Mutations in a minibinder modelled against a DjlA N-terminal domain-containing protein

The target is a co-chaperone DjlA N-terminal domain-containing protein, and the sequence used may represent just one domain. The binding site is a helical stretch near its C-terminus, together with the loop leading into it.

Target sequence: MLNSEKIGNEFYQNLGKLFYAVAMADNNVRPIEIKRLRKYVRQHWLDIDEVEDEFHTDAAYQIEIVFDWLNGEEKYSEEYFKEFKEFYKEHPEKFTEPIKKLVVETAESIAKSFAGKNRSEMLAIFKLKQLFNH

Starting design, a 94-residue minibinder: NPPSSEDEAVVREFFARLLEDPNVDPDALAKELFDYYGNDAIAAVDILFDARDLALERMDASGASDAAKEDLNRRFDAVYDHISAYFDEYLASQ

All structures and binding effects described here come from computational prediction, not from laboratory measurement. Every mutation is in the binder, and residues numbered above 100 belong to the target. Each variant is made from and compared with the working design, the best obtained up to that point.

The starting design meets the target with helices 3 and 4. Its Ala41, Ile42, Val45, Phe49, Tyr80 and Phe87 cover a hydrophobic patch formed by target Met122, Leu123 and Phe126, while Leu91 lies against Lys129 and Asn133. Binder Asp46, Asp50 and Asp53 form salt bridges with target Arg119, Asp81 with Lys117, and Asp88 with Lys129.

The variant p.Ser84Ala is predicted to be neutral. On helix 4, Ser84 only grazes target Phe126 and Lys129, and alanine retains a faint contact with Phe126. The hydroxyl appears to contribute little here, and the starting design is kept.

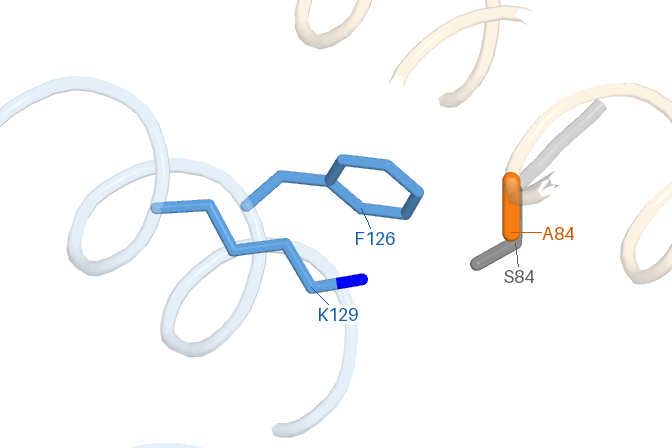
Binder p.Ser84Ala near target Phe126 and Lys129, with the old side chain in gray, the new one in orange and target residues in blue. Each close-up shows one of several predicted models, with close polar atoms joined by dashes; the text counts only contacts that most of the models share.

The combination p.Arg52Glu + p.Tyr80Phe is predicted to be beneficial and becomes the working design. Glu52 on helix 3 gives up the arginine's marginal contact with target Lys117. Phe80 on helix 4 rests against Lys117, Met122 and Phe126 as tyrosine did, although binder Phe49 loses Met122. Removing a hydroxyl may suit this largely nonpolar setting, but the two mutations cannot be credited separately.

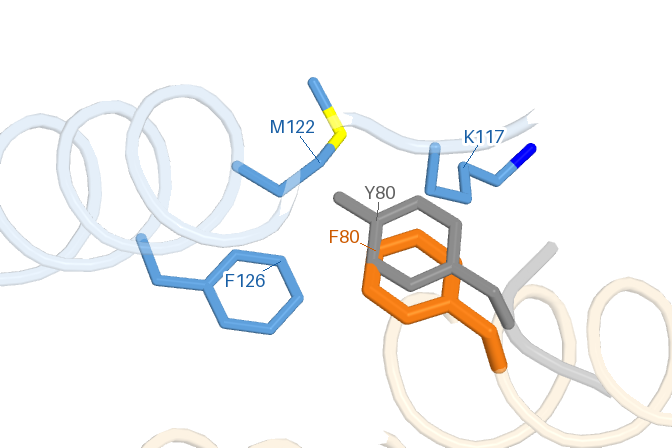
Binder p.Tyr80Phe with target Lys117, Met122 and Phe126.

For p.Ile42Tyr + p.Asp88Tyr, the predicted effect is strongly deleterious, and no reliable binding mode is found. Ile42 had been nestled against target Leu123 and Phe126, and Asp88 paired with Lys129. Crowding by a larger ring at the first position or loss of charge at the second could be responsible.

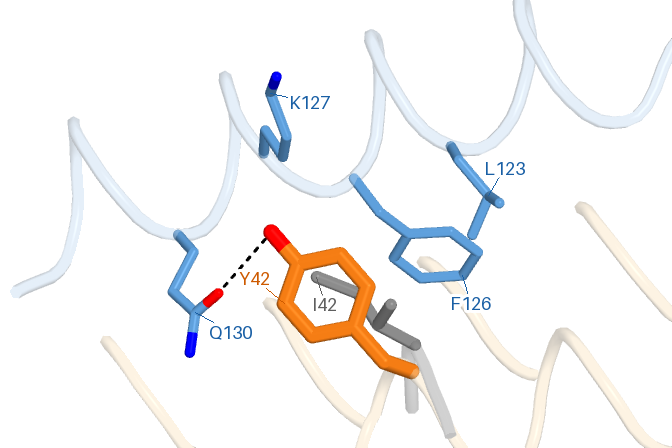
Binder p.Ile42Tyr with target Leu123, Phe126, Lys127 and Gln130.

The variant p.Asp46Glu + p.Asp50Glu + p.Leu91Tyr is predicted to be deleterious. Both salt bridges to target Arg119 disappear: Glu46 lies against Leu123 instead, and Glu50 has no lasting partner. Tyr91 keeps Asn133 but exchanges Lys129 for His134. Binder Phe49 regains Met122, while Phe80 loses Lys117 and Phe87 loses Phe126. Acid length may matter as well as charge, though the tyrosine confounds that reading.

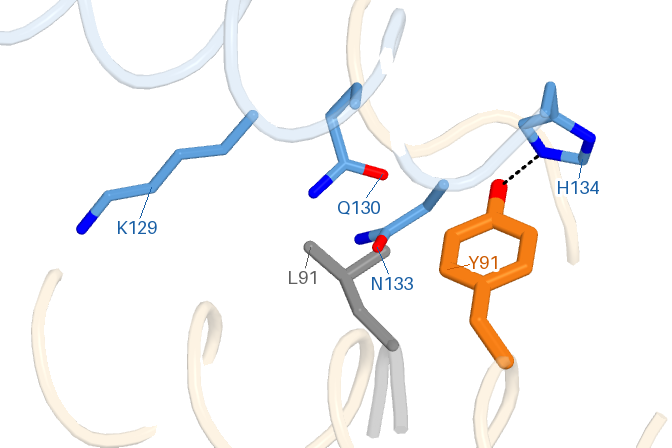
Binder p.Leu91Tyr with target Lys129, Gln130, Asn133 and His134.

With p.Asp50Asn + p.Asp77Leu, the prediction is strongly deleterious, and the binder can no longer be placed with confidence. Asparagine lacks the charge that paired Asp50 with target Arg119, and leucine replaces a helix 4 acid at the fringe of Lys117. Less negative charge opposite these basic residues is a plausible cause.

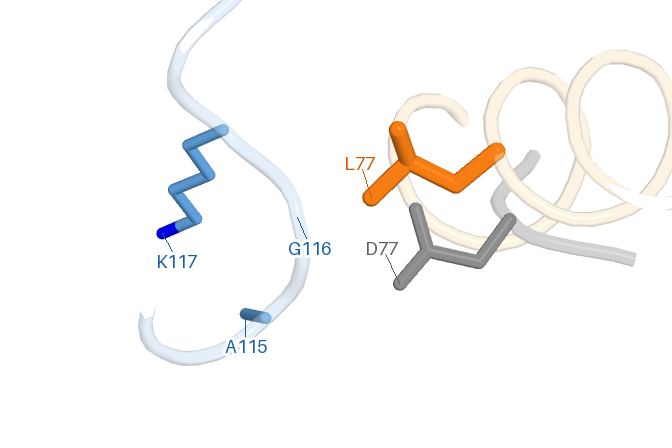
Binder p.Asp77Leu beside target Ala115, Gly116 and Lys117.

The single mutation p.Leu91Glu is predicted to be strongly deleterious, leaving the complex poorly defined. Leu91, late in helix 4, had rested on target Lys129 and Asn133. A nearby lysine might seem to invite an acid, but the result suggests that nonpolar contact with its hydrocarbon stem matters more.

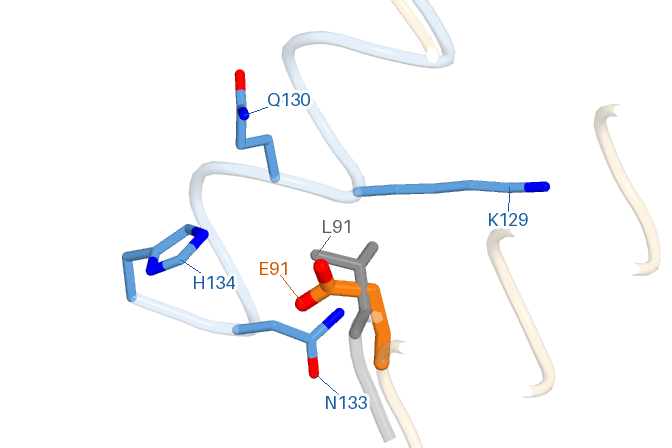
Binder p.Leu91Glu with target Lys129, Gln130, Asn133 and His134.

The variant p.Phe49Asp + p.Asp50Tyr + p.Asp77Tyr is predicted to be strongly deleterious and yields no dependable interface. It removes the Phe49 ring from target Lys117 and Arg119, the Asp50 bridge to Arg119, and the acid bordering Lys117. Moving the charge to position 49 apparently does not compensate, although individual effects are unresolved.

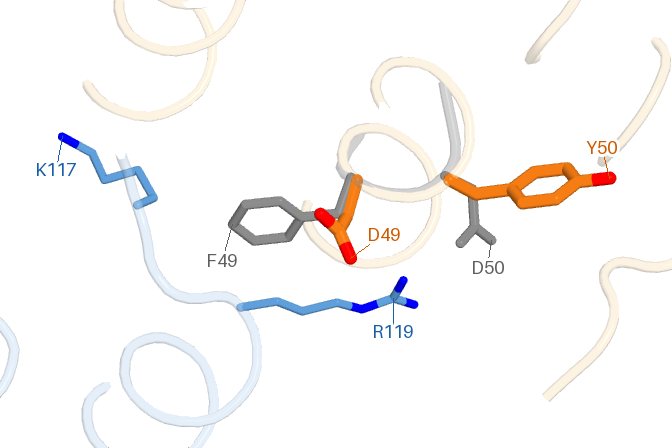
Binder p.Phe49Asp + p.Asp50Tyr near target Lys117 and Arg119, with the variant superimposed on the working design's pose.

For p.Val45Pro + p.Phe87Tyr, the prediction is strongly deleterious, with the binder's position uncertain. Val45 had covered target Leu123 and Phe126, and Phe87 also touched Phe126. Proline lacks a backbone amide hydrogen and could distort helix 3, while tyrosine adds a polar group beside the hydrophobic patch. Either may contribute.

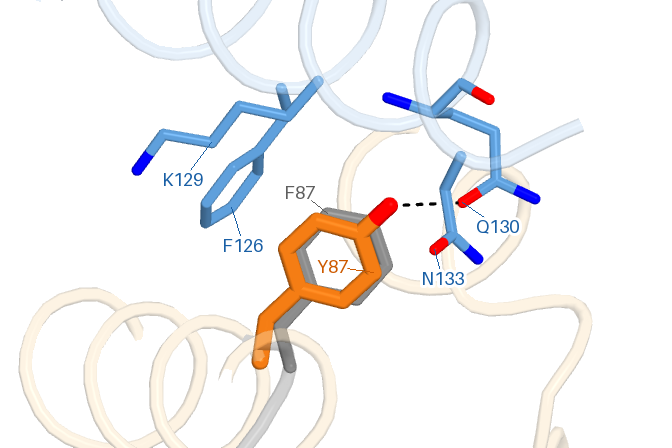
Binder p.Phe87Tyr with target Phe126, Lys129, Gln130 and Asn133.

The charge reversal p.Asp81Lys is predicted to be deleterious. Asp81 on helix 4 had formed a salt bridge with target Lys117, whereas lysine makes no persistent target contact. Binder Phe49 recovers Met122, but this seemingly does not offset the missing ion pair.

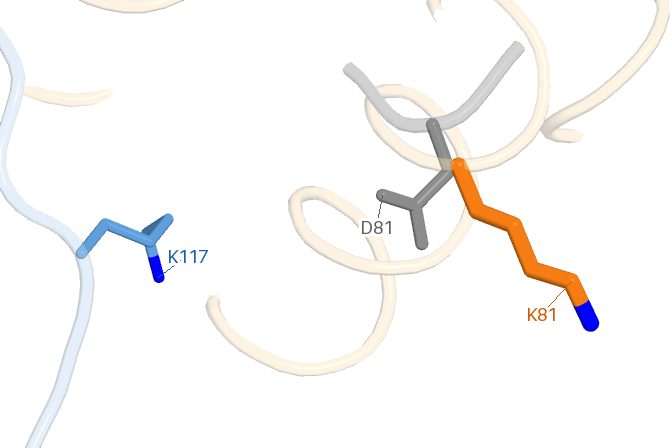
Binder p.Asp81Lys near target Lys117.

The variant p.Leu91Thr is predicted to be strongly deleterious, with no credible arrangement of the complex. Threonine is shorter, more polar and less favorable in a helix than leucine, and may fail to cover target Lys129 and Asn133. Since glutamate also fares poorly, loss of leucine's nonpolar surface is a likely common cause.

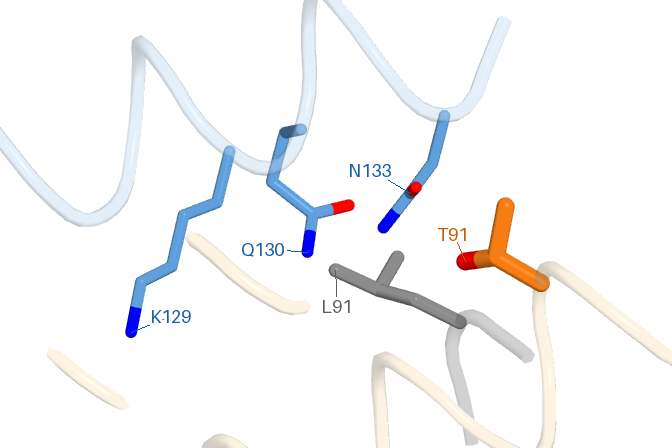
Binder p.Leu91Thr with target Lys129, Gln130 and Asn133.

The pair p.Ile42Leu + p.Ala92Ser is predicted to be strongly deleterious, and the model cannot settle on a binding mode. Leucine alters the branching of a side chain that met target Leu123 and Phe126, while Ala92 had no regular target contact. Position 42 may be sensitive to shape, but the contacts do not explain so large an effect from such conservative mutations.

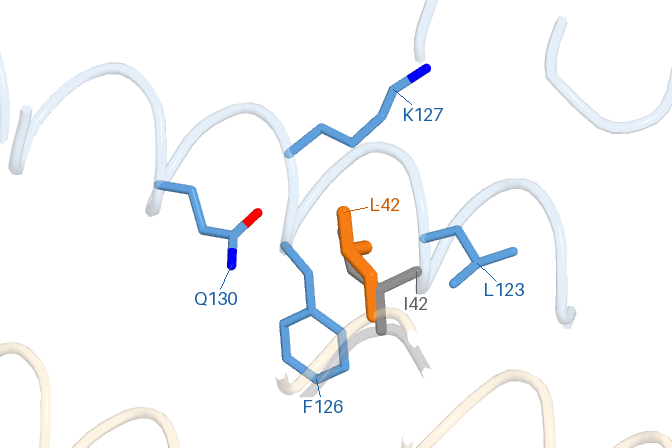
Binder p.Ile42Leu with target Leu123, Phe126, Lys127 and Gln130.

With p.Phe49Met + p.Asp81Gln + p.Ser84Asn, the predicted effect is strongly deleterious, and no trustworthy complex emerges. Methionine replaces the ring against target Lys117 and Arg119, and glutamine cannot maintain the salt bridge to Lys117. Asparagine puts a larger polar group where Ser84 touches Phe126 in the working design. These costs may add together.

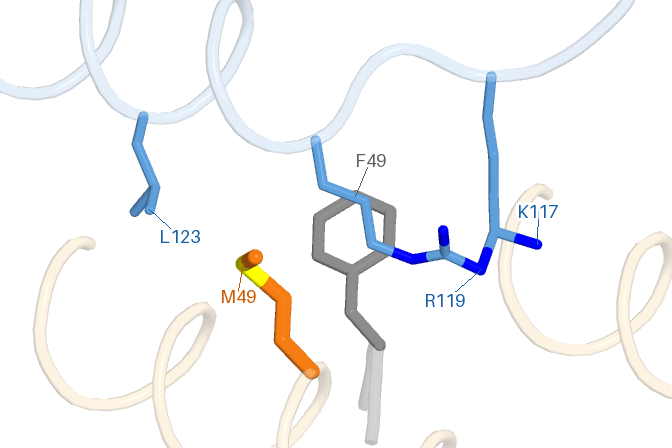
Binder p.Phe49Met with target Lys117, Arg119 and Leu123.

The mutation p.Asp81Tyr is predicted to be deleterious. Tyrosine finds no stable partner in place of the bridge to target Lys117, and binder Phe80 also loses contact with that lysine. Together with p.Asp81Lys, this suggests that the negative charge itself is useful at position 81.

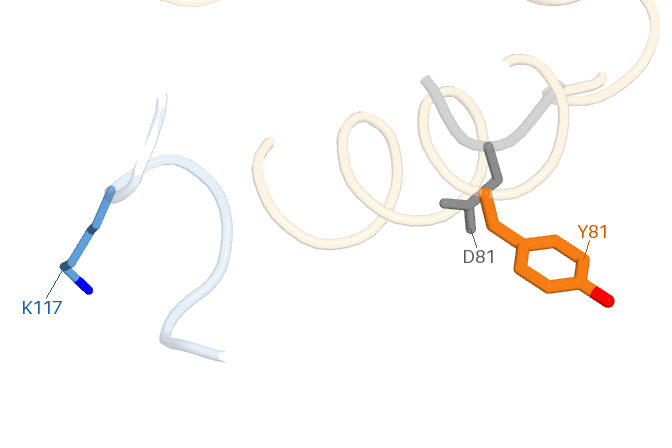
Binder p.Asp81Tyr near target Lys117.

The variant p.Ala41Gly is predicted to be beneficial and is carried forward. Ala41 on helix 3 sat against target Phe126, which glycine only brushes. Elsewhere, binder Phe49 regains Met122, Ser84 forms a hydrogen bond with Lys129, and Leu91 reaches Gln130. Although glycine usually destabilizes helices, removing the methyl group may let both helices seat better around Phe126.

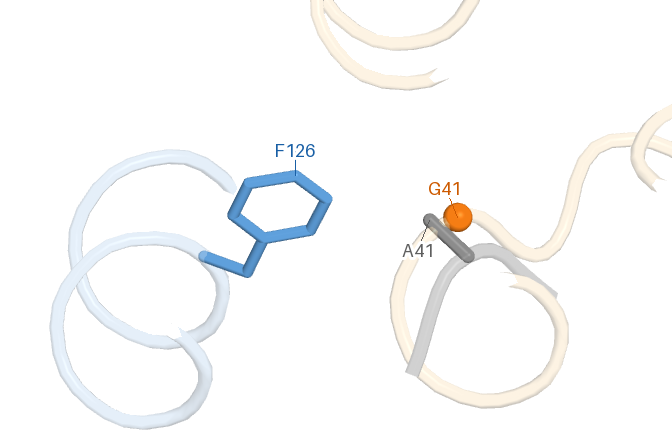
Binder p.Ala41Gly beside target Phe126.

For p.Asp50Val, the prediction is deleterious. Valine makes no sustained target contact, and the loss spreads along helix 3: Asp46 gives up its salt bridge and backbone hydrogen bond to target Arg119, and Phe49 trades Met122 for Leu123. Binder Glu52 picks up Arg119, apparently without compensating. Asp50 may therefore help hold the arginine where neighboring residues can engage it.

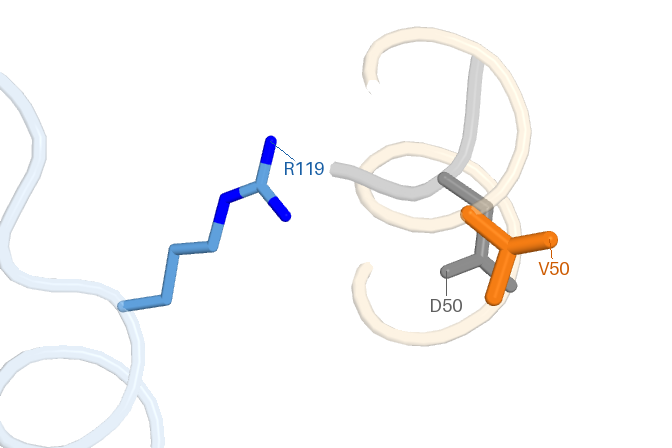
Binder p.Asp50Val near target Arg119.

The variant p.Glu52Arg + p.Asn73Leu + p.Ser84Ala is predicted to be beneficial and becomes the working design. The restored Arg52 donates a hydrogen bond to the backbone of target Lys117, whereas Glu52 had no consistent contact. Position 73 on helix 4 stays off the interface. Ala84 remains against Phe126 but loses the hydrogen bond to Lys129. The arginine's bond could explain the gain, but it is not isolated, and p.Ser84Ala was neutral only in an earlier background.

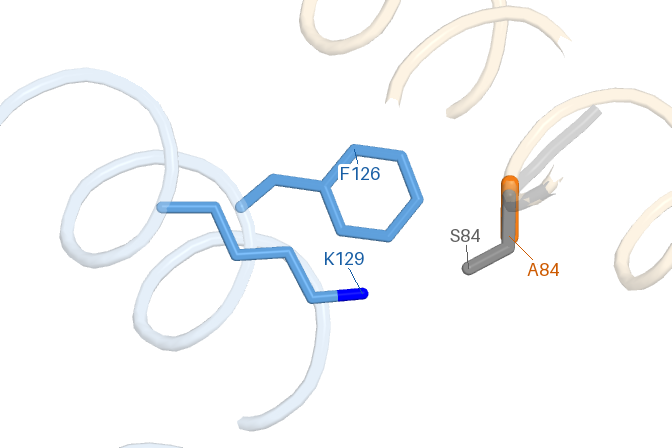
Binder p.Ser84Ala with target Phe126 and Lys129.

The combination p.Arg58Glu + p.Ala78Gly is predicted to be neutral and is not retained. Neither position, on helices 3 and 4 respectively, engages the target before or after mutation, which probably explains the tolerance.

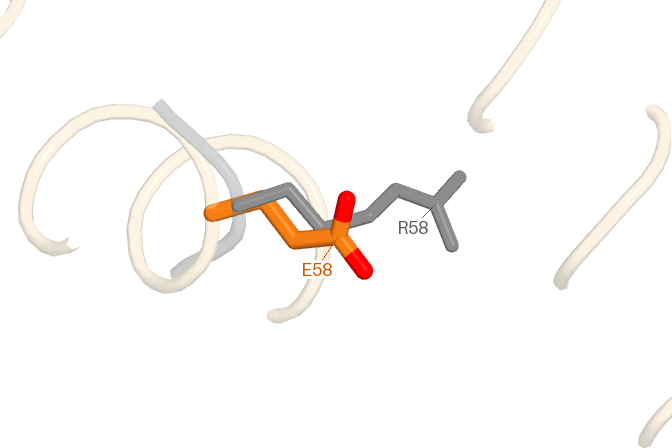
Binder p.Arg58Glu, with no target residue near enough to be drawn.

The mutation p.Phe80Leu is predicted to be deleterious. Leucine keeps target Lys117 and Met122 but no longer reaches Phe126. Binder Arg52 and Phe76 lose their contacts with Lys117, and Val45 replaces Asp46 against Leu123. An aromatic ring seems better able to span the distance from loop to hydrophobic patch.

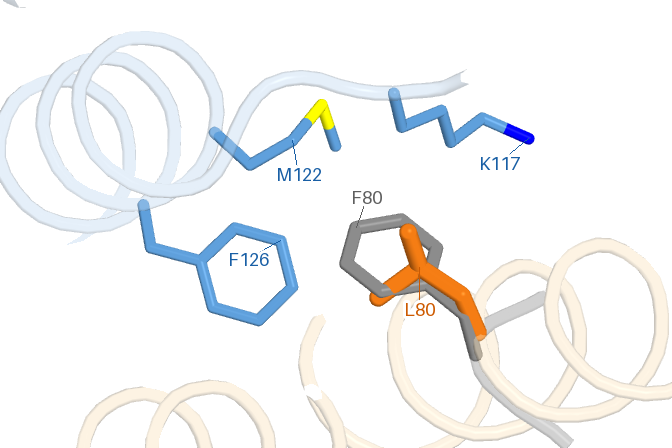
Binder p.Phe80Leu with target Lys117, Met122 and Phe126.

The variant p.Phe80Leu + p.Phe87Tyr + p.Leu91His is predicted to be strongly deleterious. Leu80 again misses target Phe126, Tyr87 preserves its contact with that ring, and His91 keeps Asn133 but loses Lys129 and Gln130. Binder Val45 gains Leu123, while Ile42 loses Phe126 and Asp77 loses a salt bridge to Lys117 present in the working design. The penalty exceeds that of p.Phe80Leu alone, implicating one or both added mutations.

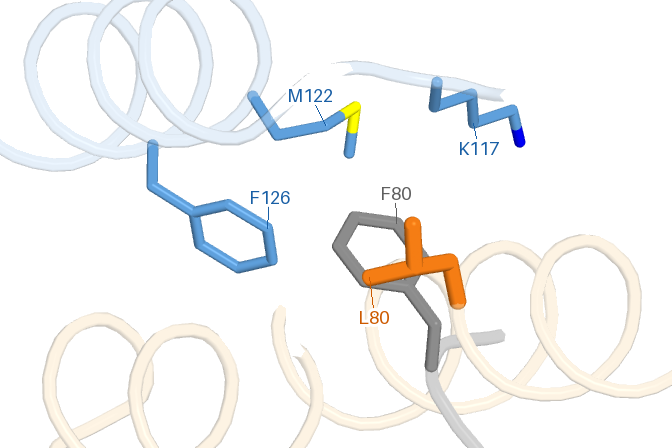
The p.Phe80Leu mutation of this variant with target Lys117, Met122 and Phe126.

The best design overall carries p.Ala41Gly + p.Asn73Leu + p.Tyr80Phe + p.Ser84Ala, with position 52 back to its original arginine. Its interface is modelled with confidence, and it is predicted to be a large improvement on the starting design.

Final sequence: NPPSSEDEAVVREFFARLLEDPNVDPDALAKELFDYYGNDGIAAVDILFDARDLALERMDASGASDAAKEDLLRRFDAVFDHIAAYFDEYLASQ

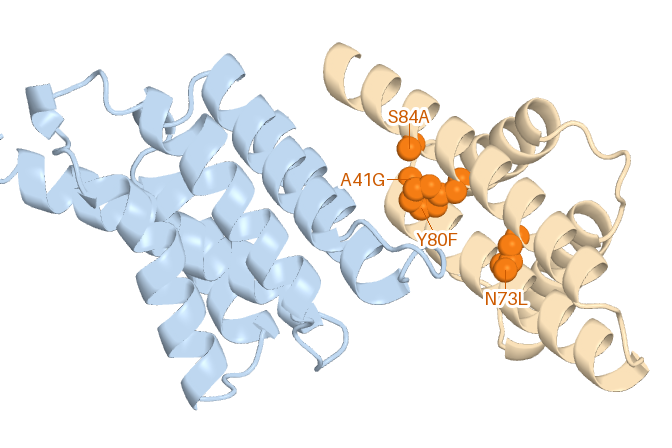
The final complex, with the target in pale blue, the binder in pale orange and side chains that differ from the start as orange spheres.

Against this target, the predictions favor a nonpolar center around Phe126, supplied by binder Ile42, Val45, Phe80 and Phe87, with glycine at 41 and a small residue at 84. An aromatic ring at 80 and leucine at 91, against target Lys129, Gln130 and Asn133, are supported by single mutations. Binder Phe49 covers target Lys117 through Arg119 and Met122, although its importance, like that of positions 42, 45 and 87, is inferred only from contacts and combined mutations.

Around that center, the predictions favor aspartates facing the target's basic residues: binder positions 46, 50 and 53 for Arg119, 77 and 81 for Lys117, and 88 for Lys129, with the clearest evidence at 50 and 81. Binder Arg52 can add a hydrogen bond to the target loop's backbone. The predictions argue against removing these acids, shrinking the ring at 80 or placing a polar side chain at 91, and more tentatively against reshaping Ile42 or introducing proline into helix 3.